Minibinder design against a Lysobacter HPF/RaiA family protein

The target was an HPF/RaiA family ribosome-associated protein from Lysobacter.

Target sequence: MPYTPEQIEAEFQRLSATLARVQARAGRGLDYELERRLDAHRRTLSDMVGADGAVLVLDTVNAGKQAMGQERPGDYLAAMETSRRTLALVLRRLRHRAEAA

Starting binder sequence: DKKSRESKKEIKPLKKLLKPFERIMKALIKLLKQDDDDDEDEEEVDEILKEIRELMKEIRRKIEELQKELD

Backbone model:
Amino acid sequence: MPYTPEQIEAEFQRLSATLARVQARAGRGLDYELERRLDAHRRTLSDMVGADGAVLVLDTVNAGKQAMGQERPGDYLAAMETSRRTLALVLRRLRHRAEAA
Amino acid sequence: DKKSRESKKEIKPLKKLLKPFERIMKALIKLLKQDDDDDEDEEEVDEILKEIRELMKEIRRKIEELQKELD
């Protein structure tokens, strides 16, 4: 495995911090810098996780981008957070399995 | 008309949001099948599934209301 559990967790925490920023700015219009950060997180995390995890990463990033651009961002923020929570569970399972082996 | 075009712009992204929720539900169900030695995960999975069902129901209601405004 080219990535350690610690590297994956660190990148997930970086994504989470960016998503908190997205939530604070939701509905105020597109933020180019946040979009660039989200795209970088997507590329990096998707390379670190399996196919199922990569889909969750993509859904989380896309929901975040939509939340920034929508006048009523609530549903997009809910999708963003729900997908992030599910991704966290997937990553927890991957770490648990790696540690037990 | 201007109002109709604004409603249509809201409908398309909401409809697209239903697919990610379906994918999240599939991922959660897969987690339940893989390993049952972590009861905390099972409770959180069930909680998230309940939240998704309510969110999707509300999204469908919003789409229906916006579609009525096009009439």

Every structure and binding outcome here was predicted from a model of the interface, not measured.

Mutant 1. The starting binder received two swaps, E to A at position 10 and F to H at position 21. E10 had formed a salt bridge with target R72, and F21 had rested against target A79. Computed binding went down, and both swaps were dropped. H21 still met target A79, but A10 had no lasting contact, and binder I59 came away from target D75. The lost charge pair or the more polar ring could have been responsible.

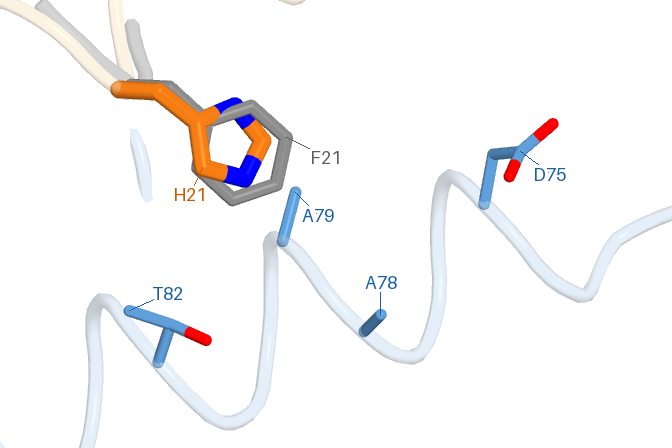
F to H at position 21 near target D75, A78, A79 and T82, with the old side chain in gray, the new one in orange and target residues in blue. The close-ups each come from a single predicted structure, whose polar contacts are dashed; the text follows the consensus of the predictions, so the two can differ.

Mutant 2. The swap was P to G at position 13, where the proline had leaned on target Y76. The modelled interaction held steady, and the starting design remained the best so far. G13 only brushed that tyrosine, and binder L14 lost its backbone hydrogen bond to it, so neither contact seemed essential.

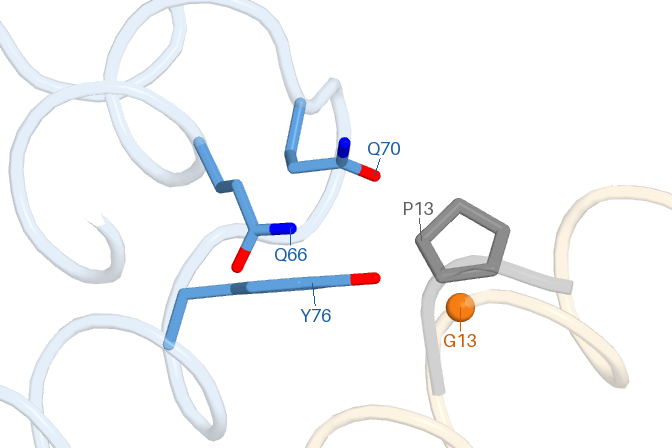
P to G at position 13, with target Q66, Q70 and Y76.

Mutant 3. This mutant combined Q to E at position 34 with I to Q at position 48. Q34 had grazed target R93 and R97, while I48 had lain against target R85. The modelled interaction got weaker, and neither swap was kept. E34 remained marginal. Q48 still met target R85 and hydrogen-bonded to target T86, but binder L31 lost touch with target L89. A polar amide may have suited this spot less than a hydrophobic side chain, though the swaps were not tested separately.

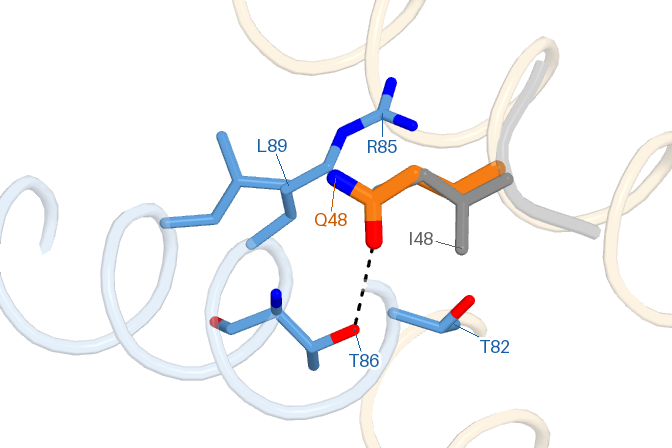
I to Q at position 48, with target T82, R85, T86 and L89.

Mutant 4. E to Y at position 51 replaced a glutamate in the second helix that had paired with target R85. Computed binding stayed about level, and the swap was set aside. Y51 made only glancing contact with target A78 and T82. The salt bridge was perhaps dispensable because binder E44 and E47 also paired with that arginine.

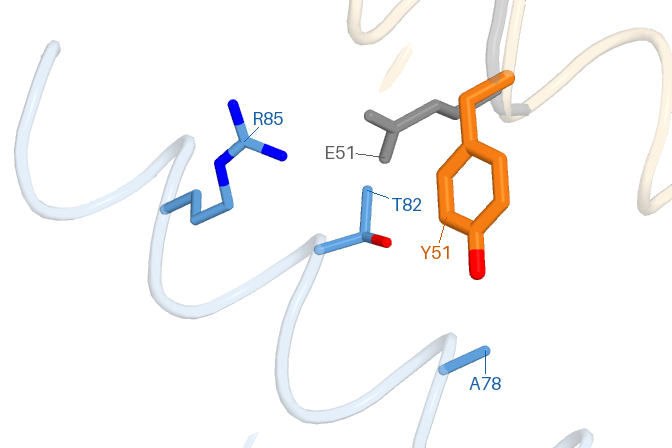
E to Y at position 51, with target A78, T82 and R85.

Mutant 5. The swap was P to L at position 20, in the first helix, where the proline had sat against target D59. Computed binding went up, and this became the best design so far. L20 still lay against target D59, and binder F21 now reached target T82, although binder L14 and A27 lost contacts. Leucine offers more hydrophobic surface and restores the backbone NH that proline lacks, which may have helped the helix settle against the target.

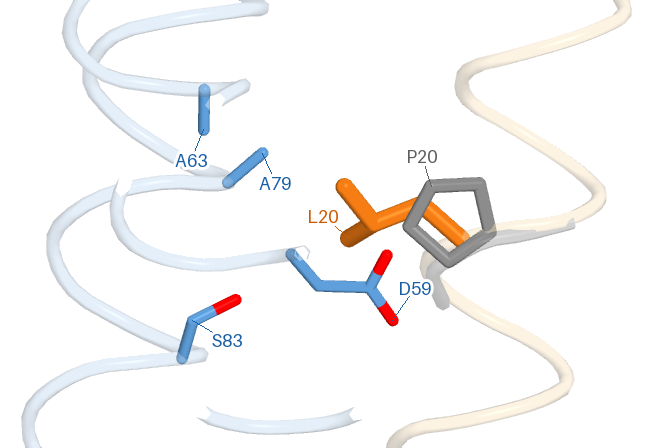
P to L at position 20, with target D59, A63, A79 and S83.

Mutant 6. P to N at position 13 and L to V at position 17 were added to the L20 design. P13 had touched target Y76, and L17 had contacted target D75, Y76 and A79. The modelled interaction got stronger, and the mutant took over as the best design so far, carrying N13, V17 and L20 forward. N13 hydrogen-bonded to Q70 in a target loop. V17 kept target D75 and Y76 but gave up A79, which binder L20 now reached, while binder F21 gained target A78. The new bond or a closer fit around the smaller valine could explain the gain, but neither swap could be credited alone.

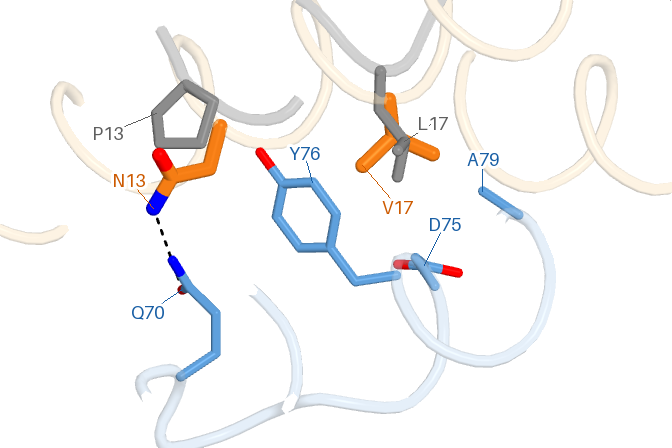
L to V at position 17 and P to N at position 13, with target Q70, D75, Y76 and A79.

Mutant 7. K to A at position 30 removed a lysine that had formed a salt bridge with target D52. There was little change in computed binding, and K30 was retained. The alanine made no lasting contact with the target. An exposed charge pair competes with water and often contributes little, which may have been the case here.

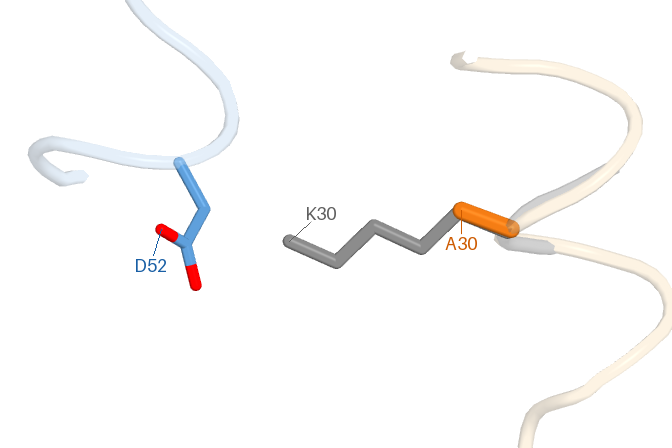
K to A at position 30, with target D52.

Mutant 8. Two neighbors changed, R to H at position 23 and I to Q at position 24. R23 had formed a salt bridge with target D59, and I24 had nestled against target T82, S83 and T86. The modelled interaction was about as strong as before, so the best design so far stood. H23 hydrogen-bonded to target D59 and touched V55. Q24 hydrogen-bonded to target T82 and to the backbone of A79 and S83, but left T86. The new polar contacts seemingly made up for those given away.

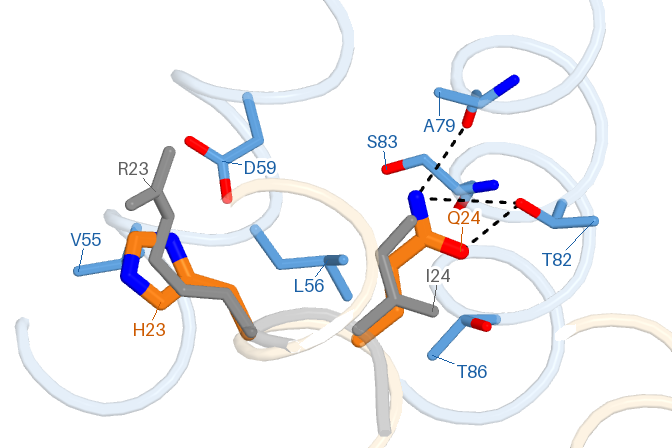
I to Q at position 24 and R to H at position 23, with target V55, D59, A79, T82, S83 and T86.

Mutant 9. The swap was V to T at position 45, a second-helix residue that had only skimmed target L89. Computed binding fell, and the valine stayed. T45 skimmed the same leucine, and binder A27 and K30 even gained contacts, so the interface did not explain the drop. Threonine's hydroxyl may have disturbed packing within the binder itself.

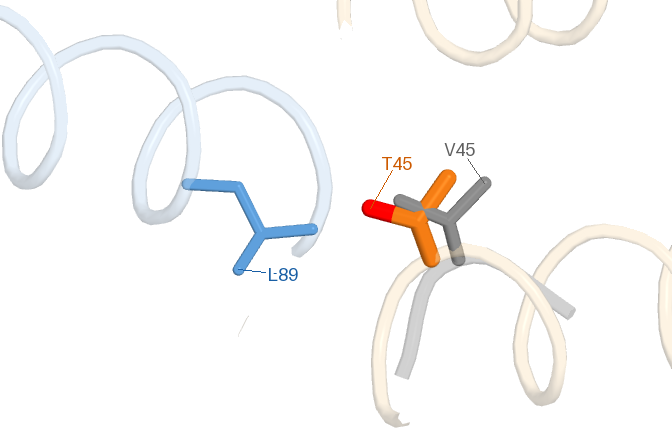
V to T at position 45, with target L89.

Mutant 10. This mutant paired K to D at position 16 with A to Q at position 27. K16 had been at the fringe of target Y76, and A27 at the fringe of target T86. Computed binding hardly moved, and neither swap was adopted. D16 remained peripheral, while the longer Q27 reached target V55 and L56. Extra contact at this edge apparently added little.

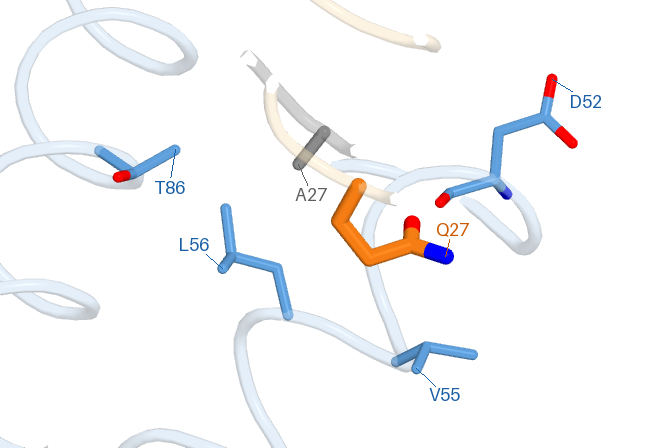
A to Q at position 27, with target D52, V55, L56 and T86.

Mutant 11. K to D at position 16 was combined with I to Q at position 24. The lysine had grazed target Y76, and the isoleucine had covered target T82, S83 and T86. The modelled interaction was essentially unchanged, and the pair was not kept. Q24 made the same hydrogen bonds as in mutant 8. D16 still had little contact, which probably explained why reversing its charge was tolerated.

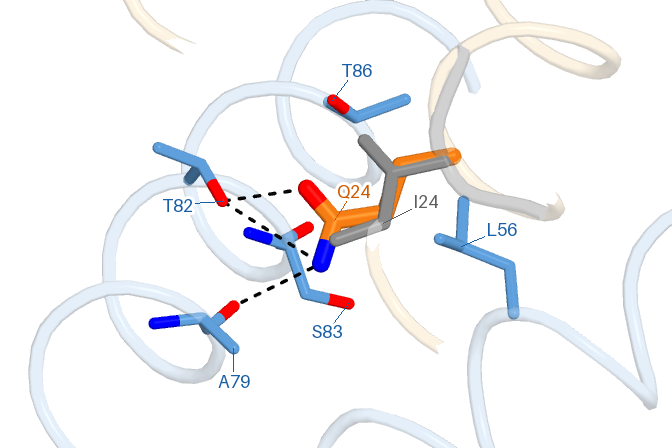
I to Q at position 24, with target L56, A79, T82, S83 and T86.

Mutant 12. The swaps were N to D at position 13 and F to W at position 21. N13 had hydrogen-bonded to target Q70, and F21 had lain across target A78, A79 and T82. The modelled interaction weakened, and both were discarded. D13 bonded to target Y76 instead. W21 kept the phenylalanine's partners, but binder I24 lost target T82 and T86, and binder L55 lost target A78. The bulkier ring may have crowded its neighbors off the surface, although the change at position 13 could also have contributed.

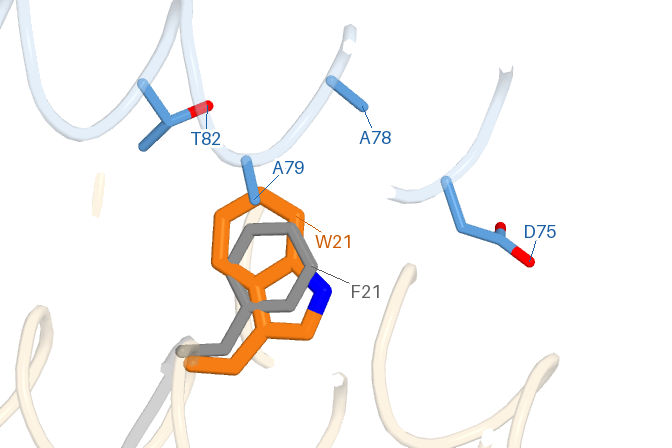
F to W at position 21, with target D75, A78, A79 and T82.

Mutant 13. R to H at position 23 was made alone, replacing the arginine that had paired with target D59. Computed binding came out about the same, and R23 stayed. H23 again hydrogen-bonded to target D59 and lay against V55. That aspartate seemed about as well served by a hydrogen bond as by a salt bridge.

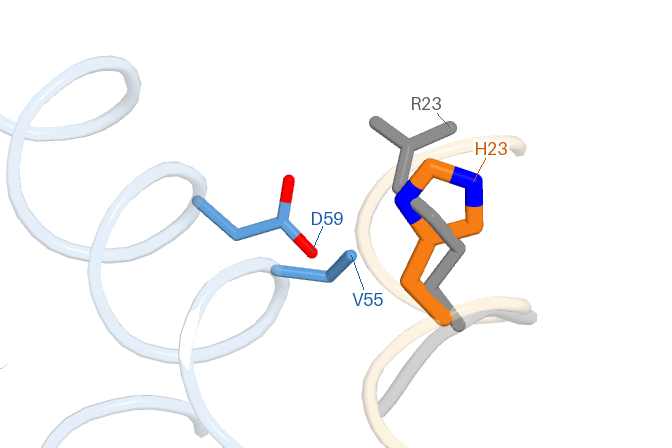
R to H at position 23, with target V55 and D59.

Mutant 14. The swap was L to R at position 20, where the leucine had contacted target D59, Y76 and A79. Computed binding went down sharply, and the swap was rejected. R20 touched target D59 and A63 and hydrogen-bonded to Q66, but it left Y76 and A79. Binder V17 and F21 also lost contacts, and binder E40 lost its salt bridge to target R92. A charged side chain probably could not replace leucine on this largely hydrophobic patch, even with an aspartate nearby.

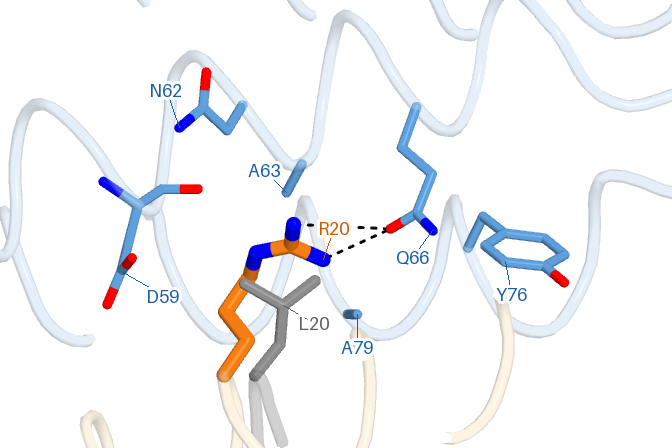
L to R at position 20, with target D59, A63, Q66, Y76 and A79.

Mutant 15. This mutant carried F to H at position 21 and I to Y at position 52. F21 had touched target A78, A79 and T82, and I52 had met that same threonine from the second helix. The modelled interaction got much weaker, and neither swap survived. The binder sat differently on the target, with H21 hydrogen-bonded to target D59 and Y52 to target S83. Binder V17 came off target D75 and Y76, and binder L20 off target A79. Polar groups and added bulk in the middle of the interface likely upset the fit, though the share of each swap was unknown.

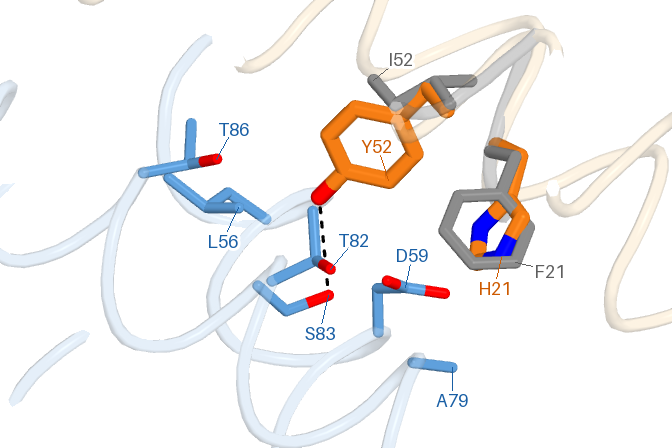
F to H at position 21 and I to Y at position 52, with the old binder overlaid on the new pose, near target D59, A79, T82 and S83.

Mutant 16. I to Q at position 24 was made by itself, at the site facing target T82, S83 and T86. Computed binding was neither clearly up nor down, and I24 remained. Q24 again bonded to target T82 and the backbone of A79 and S83. These hydrogen bonds probably just repaid the cost of taking an amide out of water.

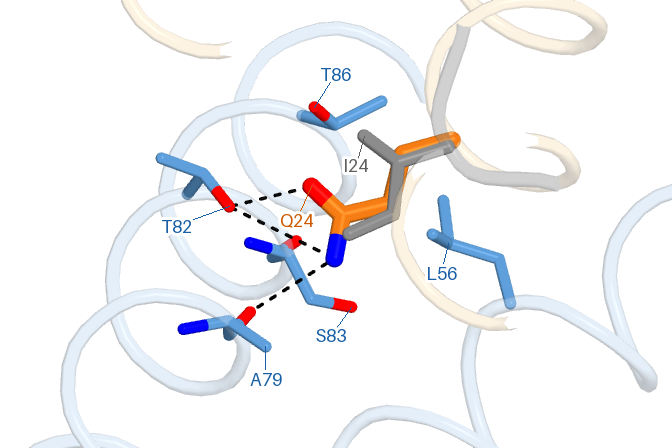
I to Q at position 24, with target L56, A79, T82, S83 and T86.

Mutant 17. I to Q at position 24 was joined by I to L at position 48. I24 had rested on target T82, S83 and T86, and I48 on target R85. The modelled interaction kept roughly its strength, leaving the best design so far in place. Q24 bonded as before, and L48 spread across target T82, R85 and T86. Set beside the glutamine in mutant 3, this hinted that position 48 preferred a hydrophobic side chain.

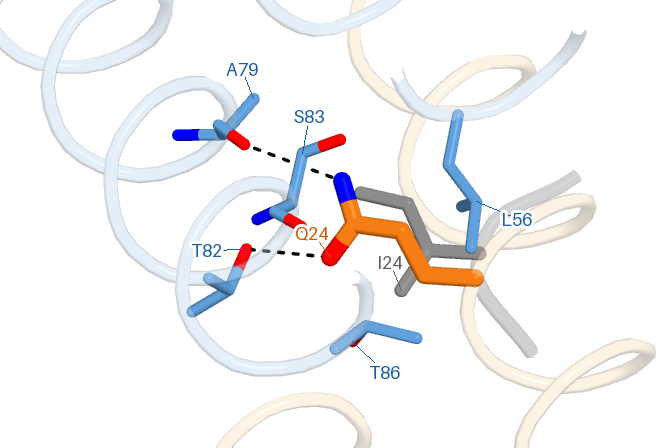
I to Q at position 24, with target A79, T82, S83 and T86.

Mutant 18. The swaps were L to M at position 20 and I to Q at position 24. L20 had touched target D59, Y76 and A79, and I24 target T82, S83 and T86. No clear shift in computed binding followed, and neither was carried forward. Q24 repeated its hydrogen bonds. M20 kept target D59 and Y76, trading A79 for N62 and A63. Unlike arginine, methionine presumably preserved the hydrophobic character that suited this site.

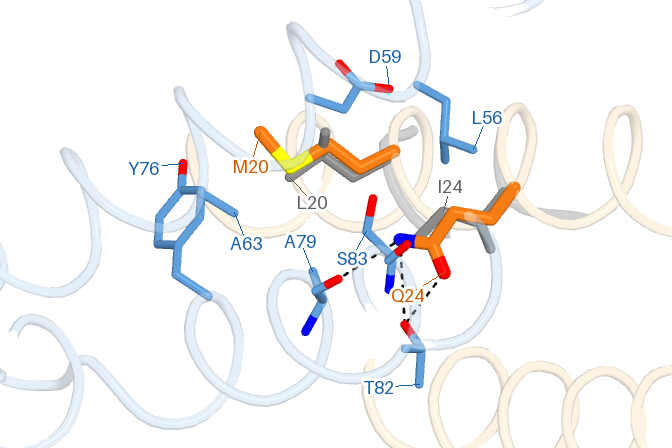
I to Q at position 24 and L to M at position 20, with target D59, A63, Y76, A79, T82 and S83.

Mutant 19. D to N at position 35 was paired with E to T at position 51. D35, in the binder's loop, had had no lasting target contact, while E51 had paired with target R85. The modelled interaction stayed much the same, and the swaps were not retained. Neither new residue engaged the target, and binder E40 lost its salt bridge to target R92. As in mutant 4, the charge at position 51 appeared expendable.

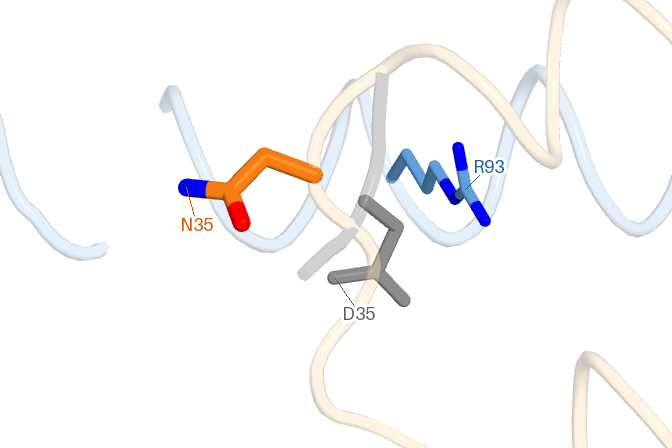
D to N at position 35, with target R93.

The best design overall was mutant 6, which differed from the start by P to N at position 13, L to V at position 17 and P to L at position 20. Its computed binding was far stronger than that of the starting binder, and its interface was predicted with confidence.

Final binder sequence: DKKSRESKKEIKNLKKVLKLFERIMKALIKLLKQDDDDDEDEEEVDEILKEIRELMKEIRRKIEELQKELD

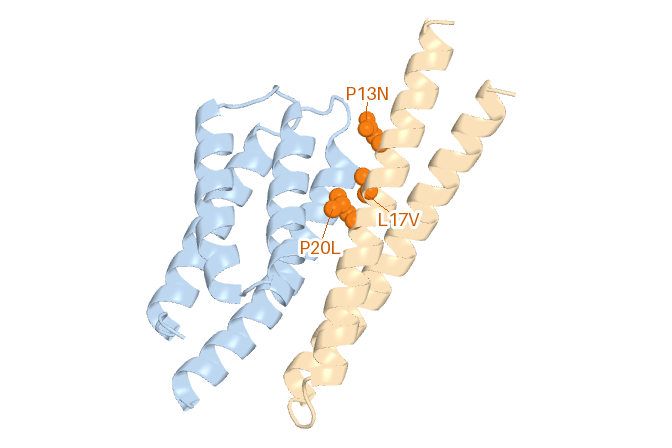
The whole final complex, with the target in pale blue, the binder in pale orange and the side chains that differ from the start as orange spheres.

The predictions favored a snug hydrophobic strip on the binder's first helix, with V17, L20, F21 and I24 covering the target from D75 to T86. Position 20 gave the clearest lesson: leucine improved on proline, methionine was tolerated, and arginine was very costly. Phenylalanine looked best at position 21, although histidine and tryptophan were only tried alongside other swaps. V17 was favored together with N13, which bonded to target Q70. Position 24 accepted either isoleucine or a hydrogen-bonding glutamine.

On the binder's second helix, the predictions favored valine over threonine at position 45 and, less certainly, isoleucine or leucine at 48 and isoleucine at 52. Binder L28, L31, L55 and I59 supplied further hydrophobic contact, and E40, D41, E44 and K62 paired with target charges, but none of these was varied. The salt bridges from binder R23, K30 and E51 could each be given up with little predicted effect. The modelled results argued mainly against putting charge or bulkier rings in the central patch, or giving up its hydrophobic fit for new hydrogen bonds.